Engineer: The target is a DUF2249 domain-containing protein from Betaproteobacteria, and the site spans helices and neighbouring loops. The binder is a 64-residue minibinder.

Target sequence: MTGAGAPGARTWNADDGLHVDVRGLQAPQPLVLILQMVHEVGPHGVLIVHHDRDPLLLYPELVQIGWWAERIPGEPGEVRLRLAAAP

Starting binder: QFFMSSSERIPYLLSIRIQKKFEKMYLEIAEALLEYYRERNGSLSEETIEKVERETQEELNKLF

Backbone model:
């Protein structure tokens, strides 16, 4: 069951940043939530995205707001991305 | 009365733009598939319509 008014991705803080797990969510929710959290974490923060696929349209959106993404090691079947403001 | 700050307005506007782009692409893909099946089958069964909806969503999941 998805949350209709505020569909929840699981989030948690860790040493390497704020984590968000968008696996299992249908388009366009992962992209919407990721971009919202980028703005919430702020220009000095790091967001770690756990995804079940490569979100091709995320990357140009990040460029438009001065951010970038790096693919980092994740679990099998996982696309894990580290998002931060571009230097 | 509330004013949304600039920092709140930007993610809100981006969210709206993303949702509108998704809806536009959804309709374009679904309409093309419906036309394809209508031309081949002469009509659209409920089964075919459900298949189109599923296939359209699956394709967009690869992008968004």
């Amino acid at each position: 069951m998805t949350g209709a008014g505020a569909p929840g991705a699981r989030t948690w803080n860790a040493d390497d940043g704020l984590h968000v797990d968008v696996r299992g969510l249908q388009a366009p929710q992962p992209l919407v939530l990721i971009l919202q959290m980028v703005h919430e974490v702020g220009p000095h923060g790091v967001l770690i995205v756990h995804h079940d696929r490569d979100p091709l349209l995320l990357y140009p959106e990040l460029v438009q707001i001065g951010w970038w993404a790096e693919r980092i090691p994740g679990e099998p079947g996982e696309v894990r991305l580290r998002l931060a403001a571009a230097p | 009365q509330f004013f949304m700050s600039s920092s709140e307005r930007i993610p809100y506007l981006l969210s709206i733009r993303i949702q509108k782009k998704f809806e536009k692409m959804y309709l374009e893909i679904a309409e093309a598939l419906l036309e394809y099946y209508r031309e081949r089958n002469g009509s659209l069964s409920e089964e075919t319509i459900e298949k189109v909806e599923r296939e359209t969503q699956e394709e967009l999941n690869k992008l968004f």

How do they meet?

Analyst: The binder's first helix runs from target His39, past Leu35 and Glu61, to Ala27 and Pro28. Its second helix and tail meet target Gln26, Arg53, Leu56 and Leu57. All structures and effects of changes come from computed predictions, not measurements.

Engineer: Each step builds on the best design so far. What about lysine in place of the binder's Leu14, histidine in place of Phe22, asparagine in place of Gln57 and methionine in place of Leu63?

Analyst: That scores below the start. Met63 preserves the backbone hydrogen bonds to target Leu56 and Leu57, but the shorter Asn57 loses target Gln26 and Ala27, and Lys14 leaves target His39.

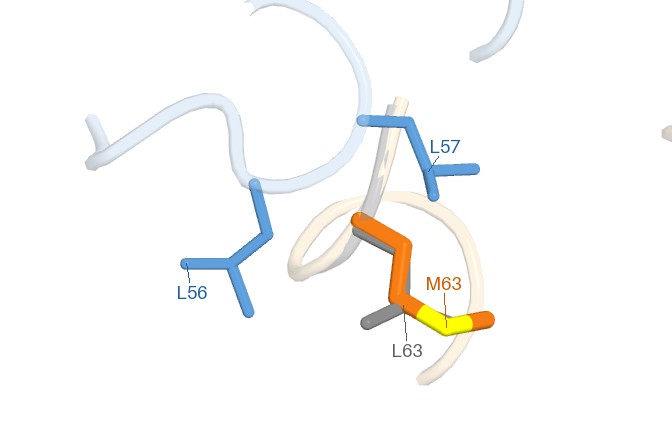
Methionine (orange) in place of Leu63 (gray), with target Leu56 and Leu57 (blue). Only one of the repeated predictions is pictured each time, with dashes for its possible hydrogen bonds; the text follows the consensus of the predictions, so the two can differ.

Engineer: And alanine in place of Arg17, glutamate in place of both Gln57 and Asn61, and aspartate in place of Phe64?

Analyst: It comes out behind the start. The binder's new Glu61 forms a salt bridge with target Arg53, but Ala17 gives up one with target Glu61. Position 57 disengages, and Asp64 puts charge against a largely nonpolar patch.

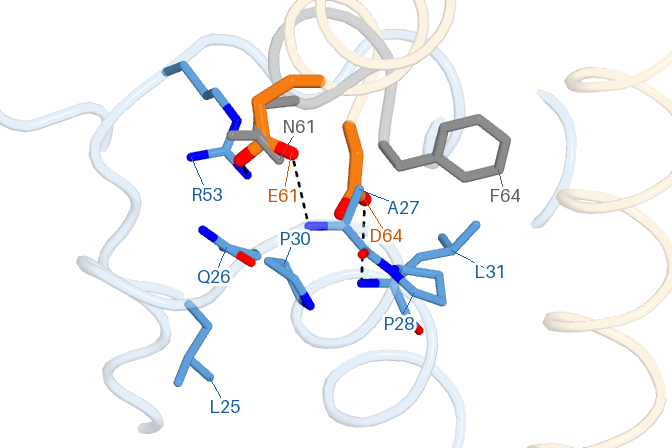
Aspartate in place of Phe64 and glutamate in place of Asn61, with target Pro28 and Arg53.

Engineer: Methionine in place of Ser15 and tyrosine in place of Phe22?

Analyst: The pair scores below the start. Met15 gains packing against target Val32 and Gln36, and Tyr22 hydrogen-bonds to target Ala27, while Gln57 slips off target Gln26. These contacts don't clearly explain the decline.

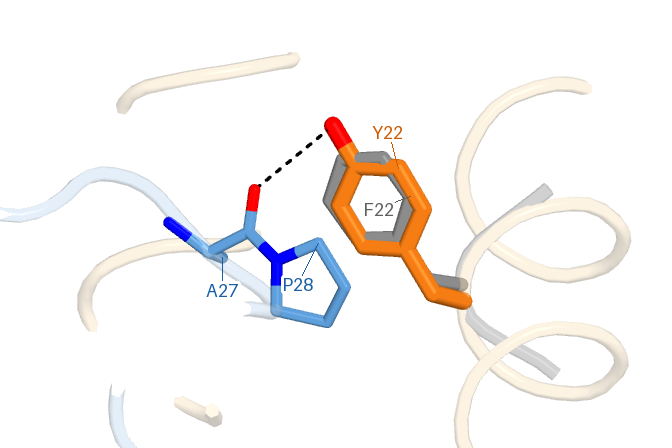
Tyrosine in place of Phe22, with target Ala27 and Pro28.

Engineer: What about tyrosine in place of Phe22, histidine in place of Asn61, and leucine in place of both Lys62 and Phe64?

Analyst: This comes out behind the start. Positions 57 and 61 lose their hydrogen bonds to target Ala27, and Leu64, smaller than phenylalanine, no longer covers target Ala27 or Leu31.

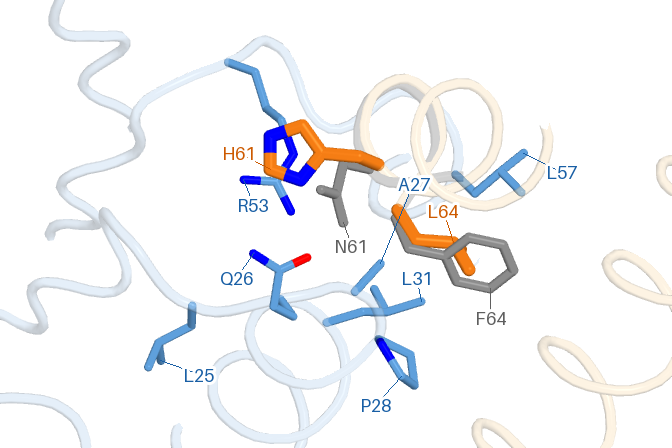
Leucine in place of Phe64 and histidine in place of Asn61, with target Ala27, Leu31 and Arg53.

Engineer: Leucine in place of Ile10 and lysine in place of Leu63?

Analyst: Together they score below the start. Leu10 shifts from target His39 to Ile65. Lys63 only grazes target Leu57 and loses both backbone hydrogen bonds, suggesting that a nonpolar side chain helps seat this backbone.

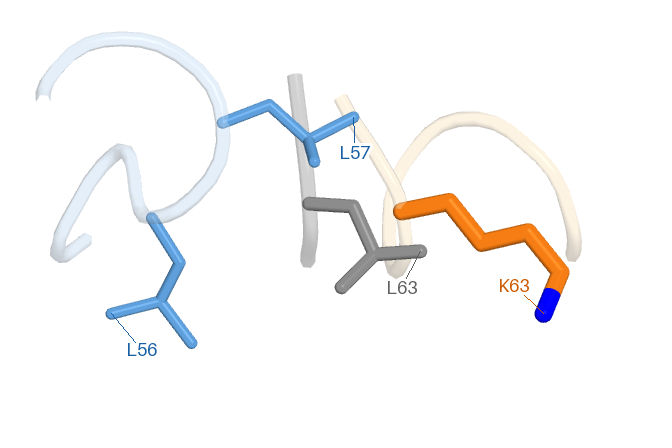
Lysine in place of Leu63, with target Leu56 and Leu57.

Engineer: Aspartate in place of Leu60 and phenylalanine in place of Leu63?

Analyst: That scores far below the start, with no reliable placement of the binder. Leu60 hardly contacted the target, so it may support the binder's own shape, though the bulkier Phe63 could equally be responsible.

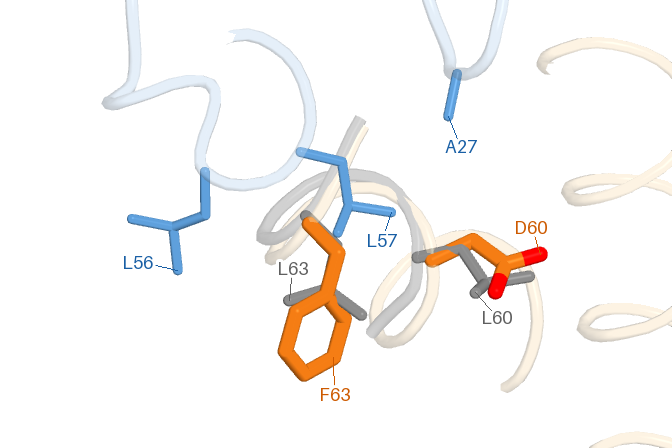
Phenylalanine in place of Leu63 and aspartate in place of Leu60, with target Ala27, Leu56 and Leu57.

Engineer: How about phenylalanine in place of Pro11, asparagine in place of Ile18, serine in place of Asn61 and leucine in place of Phe64?

Analyst: It comes out far behind the start, and the complex is too uncertain to read. Ile18 lay against target Leu31, Val32 and Leu35, a greasy surface that plausibly suits polar asparagine poorly.

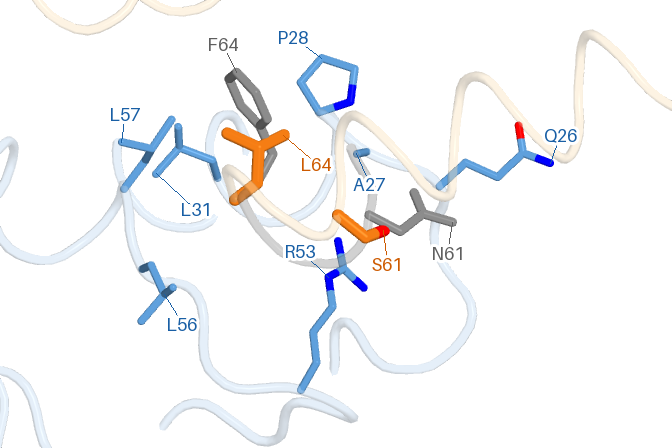
Leucine in place of Phe64 and serine in place of Asn61, with target Ala27, Arg53 and Leu57.

Engineer: Phenylalanine in place of Ile10, methionine in place of Arg17, valine in place of Leu60 and isoleucine in place of Leu63?

Analyst: This step scores far below the start. Met17 loses arginine's polar links to target Glu61 and Gln64, although binder Lys21 picks up the salt bridge. Ile63 drops the backbone bond to target Leu56.

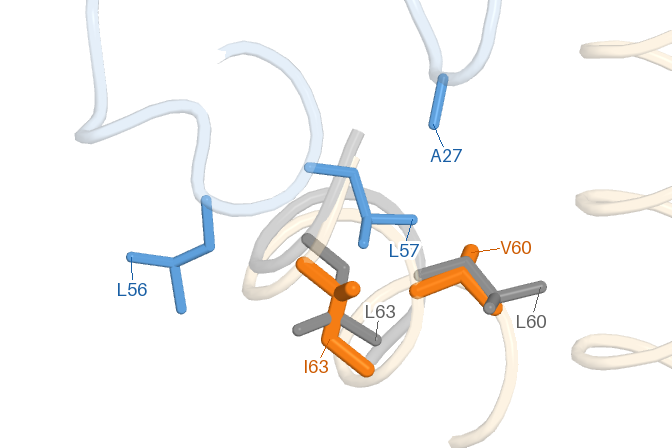
Isoleucine in place of Leu63 and valine in place of Leu60, with target Ala27, Leu56 and Leu57.

Engineer: Leucine in place of Phe22 and glutamate in place of Phe64?

Analyst: They come out far behind the start, without a dependable arrangement. Both rings rested on target Ala27 and Pro28, so removing them together probably strips that loop of its nonpolar cover.

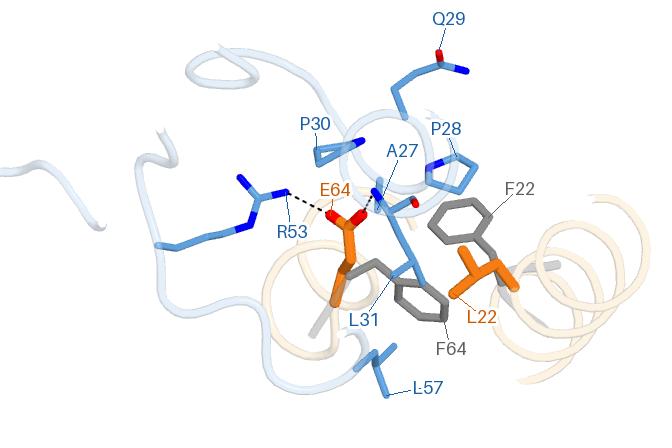
Glutamate in place of Phe64 and leucine in place of Phe22, with target Ala27 and Pro28.

Engineer: Aspartate in place of Arg17 and tryptophan in place of Phe64?

Analyst: That scores below the start. Asp17 sets a negative charge beside target Glu61, probably turning attraction into repulsion, and Trp64 loses phenylalanine's contact with target Pro28.

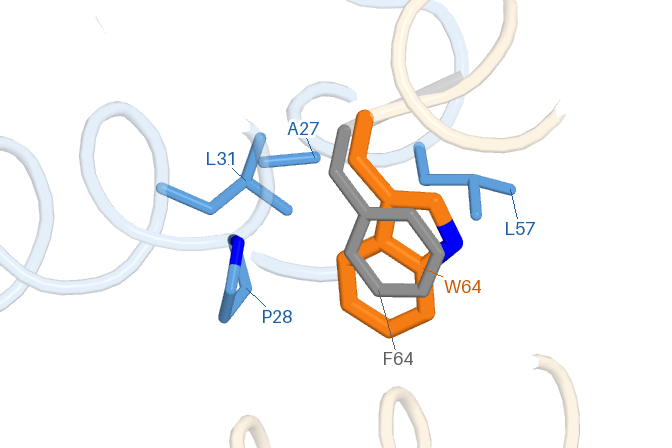
Tryptophan in place of Phe64, with target Ala27, Pro28, Leu31 and Leu57.

Engineer: Isoleucine in place of both Pro11 and Ser15?

Analyst: This scores above the start, and both changes carry forward. Where serine made only glancing contact, Ile15 nestles against target Val32, Leu35 and Gln36. Ile11 meets target Ile65, while binder Glu8 takes over target His39. Better nonpolar coverage may help, as may removing a proline from a helix.

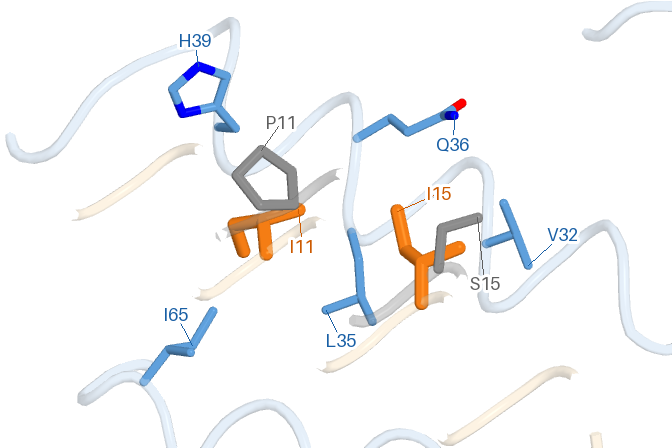
Isoleucine in place of Pro11 and Ser15, with target Val32, Leu35 and Ile65.

Engineer: Lysine in place of Ile18 and leucine in place of Phe22?

Analyst: The pair comes out far behind the best design so far, with no trustworthy placement. Lysine would bring charge to where isoleucine covered target Leu31, and leucine offers target Pro28 no flat ring.

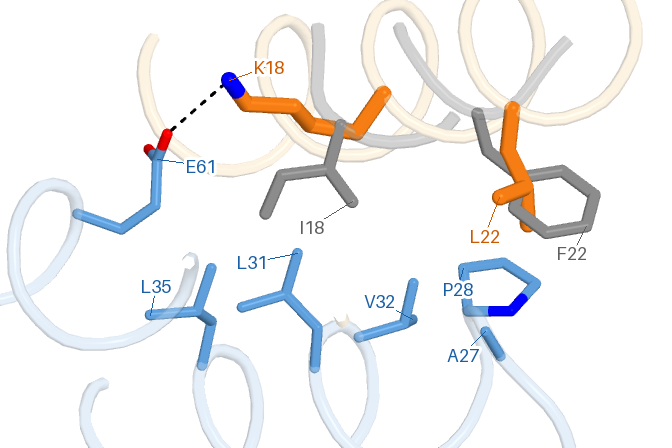
Lysine in place of Ile18 and leucine in place of Phe22, with target Pro28 and Leu31.

Engineer: What about lysine in place of both Leu14 and Ile15, histidine in place of Gln57 and glutamate in place of Lys62?

Analyst: It scores below the best design so far. Lys14 gains a salt bridge to target Glu61, but Lys15 gives up target Leu35, and His57 loses target Gln26 and Ala27. Those losses may outweigh the bridge.

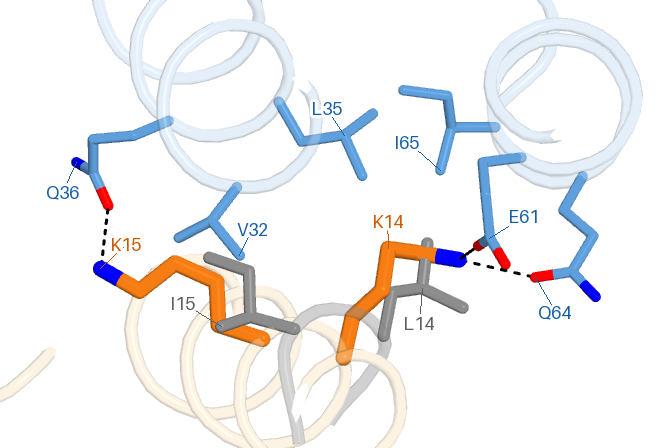
Lysine in place of Leu14 and Ile15, with target Val32, Leu35 and Glu61.

Engineer: Leucine in place of both Ser6 and Ile49, lysine in place of Glu8 and arginine in place of Leu14?

Analyst: That comes out ahead in the prediction and becomes the best design so far. Leu14 only brushed the target, whereas Arg14 pairs with target Glu61 and lies against target Gln64. Lys8 still touches target His39, without glutamate's hydrogen bond, and neither new leucine makes lasting contact. Arginine is a plausible cause, but isn't tested alone.

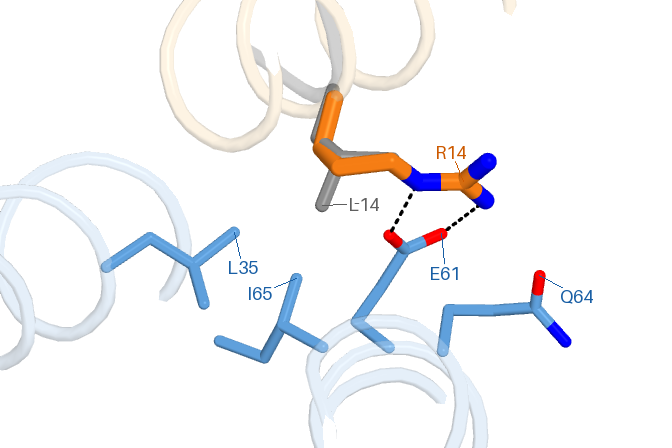
Arginine in place of Leu14, with target Glu61 and Gln64.

Engineer: Leucine in place of Ile18, histidine in place of Gln57, isoleucine in place of Leu60 and valine in place of Leu63?

Analyst: This scores about level with the best design so far and isn't kept. Leu18 retains target Leu31 and Glu61, and Val63 keeps both backbone bonds. His57 loses glutamine's contacts, so those appear dispensable here.

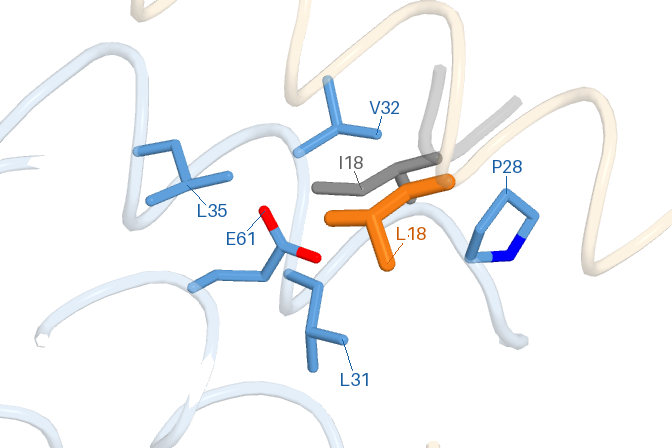
Leucine in place of Ile18, with target Leu31 and Glu61.

Engineer: And tryptophan in place of Ile10, threonine in place of Ile15, leucine in place of Phe22 and tyrosine in place of Gln57?

Analyst: They score far below the best design so far. Trp10 reaches target Ile65, but Ile11 loses it. Thr15 lets go of target Leu35, and Tyr57 lacks the bond to target Ala27. Leu22 keeps phenylalanine's partners, perhaps with less surface.

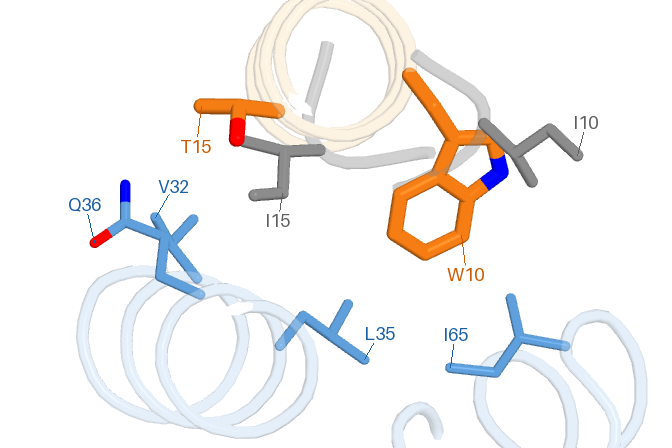
Threonine in place of Ile15 and tryptophan in place of Ile10, with target Leu35 and Ile65.

Engineer: Alanine in place of both Arg14 and Leu60, phenylalanine in place of Ile18 and tyrosine in place of Phe64?

Analyst: Against the best design so far, that comes out far behind. Phe18 reaches more of the target, but Ala14 forfeits the salt bridge to target Glu61, and Tyr64 leaves target Ala27 and Pro28.

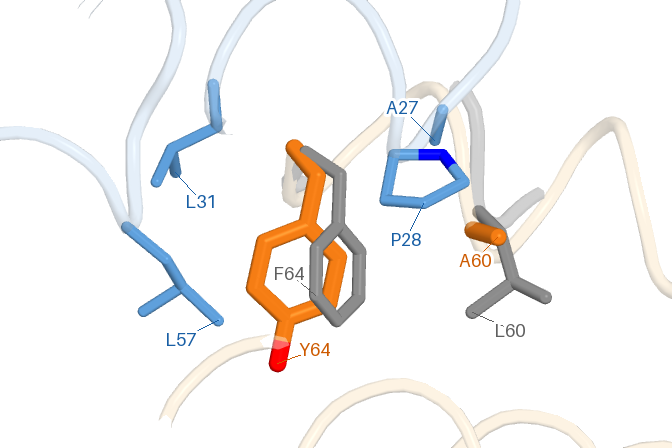
Tyrosine in place of Phe64 and alanine in place of Leu60, with target Ala27, Pro28 and Leu57.

Engineer: Valine in place of Ile15 and tyrosine in place of Phe64?

Analyst: It scores below the best design so far. Tyr64 keeps phenylalanine's contacts and adds target Leu31, but both Ile11 and the shorter Val15 lose target Leu35, which may be the cost.

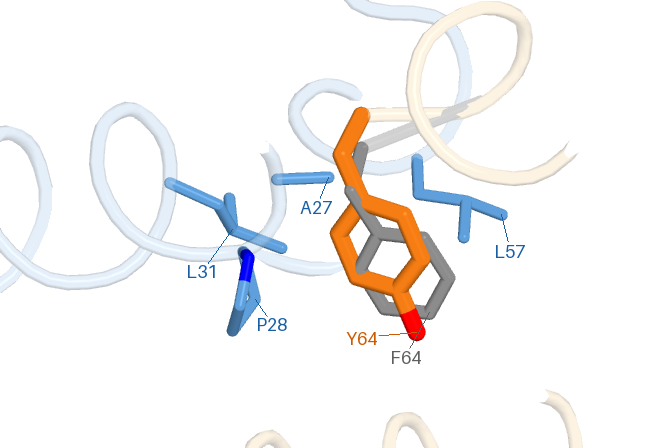
Tyrosine in place of Phe64, with target Ala27, Pro28, Leu31 and Leu57.

Engineer: Leucine in place of Ile11, histidine in place of Ile18, glycine in place of Phe22 and valine in place of Leu60?

Analyst: This comes out far behind the best design so far, leaving the binder's position unresolved. Glycine removes the ring beside target Pro28 and may loosen the helix, while histidine would bring polarity to target Leu31.

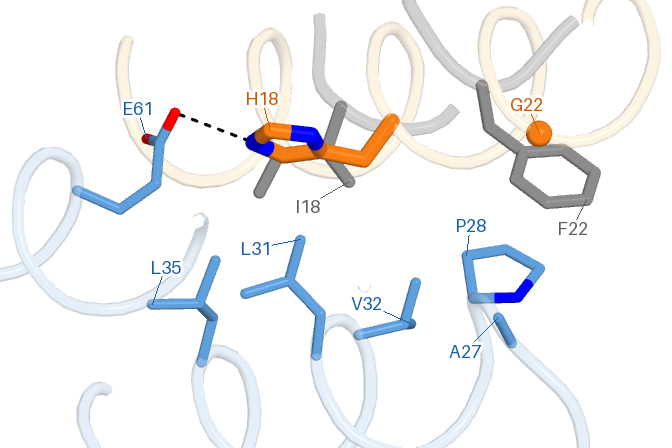
Histidine in place of Ile18 and glycine in place of Phe22, with target Pro28 and Leu31.

Engineer: Which design is best overall?

Analyst: The one adding Leu6, Lys8, Ile11, Arg14, Ile15 and Leu49. It scores above the start, with a confidently predicted interface.

Final binder: QFFMSLSKRIIYLRIIRIQKKFEKMYLEIAEALLEYYRERNGSLSEETLEKVERETQEELNKLF

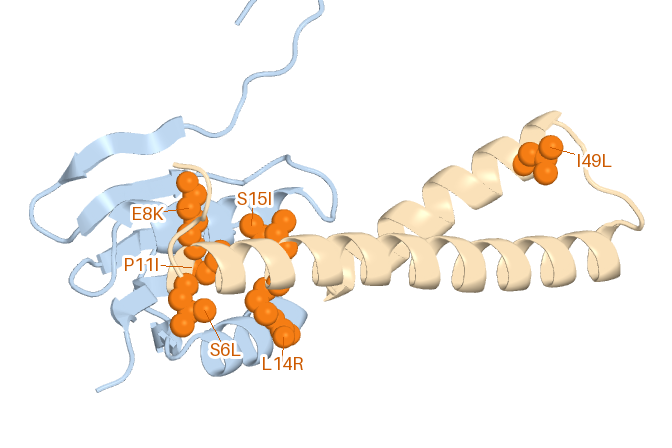
The final complex, with the target pale blue, the binder pale orange and changed side chains as orange spheres.

Engineer: So what does this target want from a binder?

Analyst: The predictions favor nonpolar side chains along the first helix: isoleucine at 11 and 15 over target Val32, Leu35 and Ile65, and isoleucine or leucine at 18 against target Leu31. Beside them, arginine at 14 complements target Glu61.

They also favor phenylalanine at 22 and 64 around target Ala27 and Pro28, with Gln57 and Asn61 hydrogen-bonding to that loop. Leucine at 63, or perhaps valine, holds the backbone against target Leu56 and Leu57.

Designs fare worse with polar residues at 18, smaller ones at 15 or 22, negative charge at 17, or charge at 60, 63 or 64. Since every step combines changes, each of these preferences is an inference.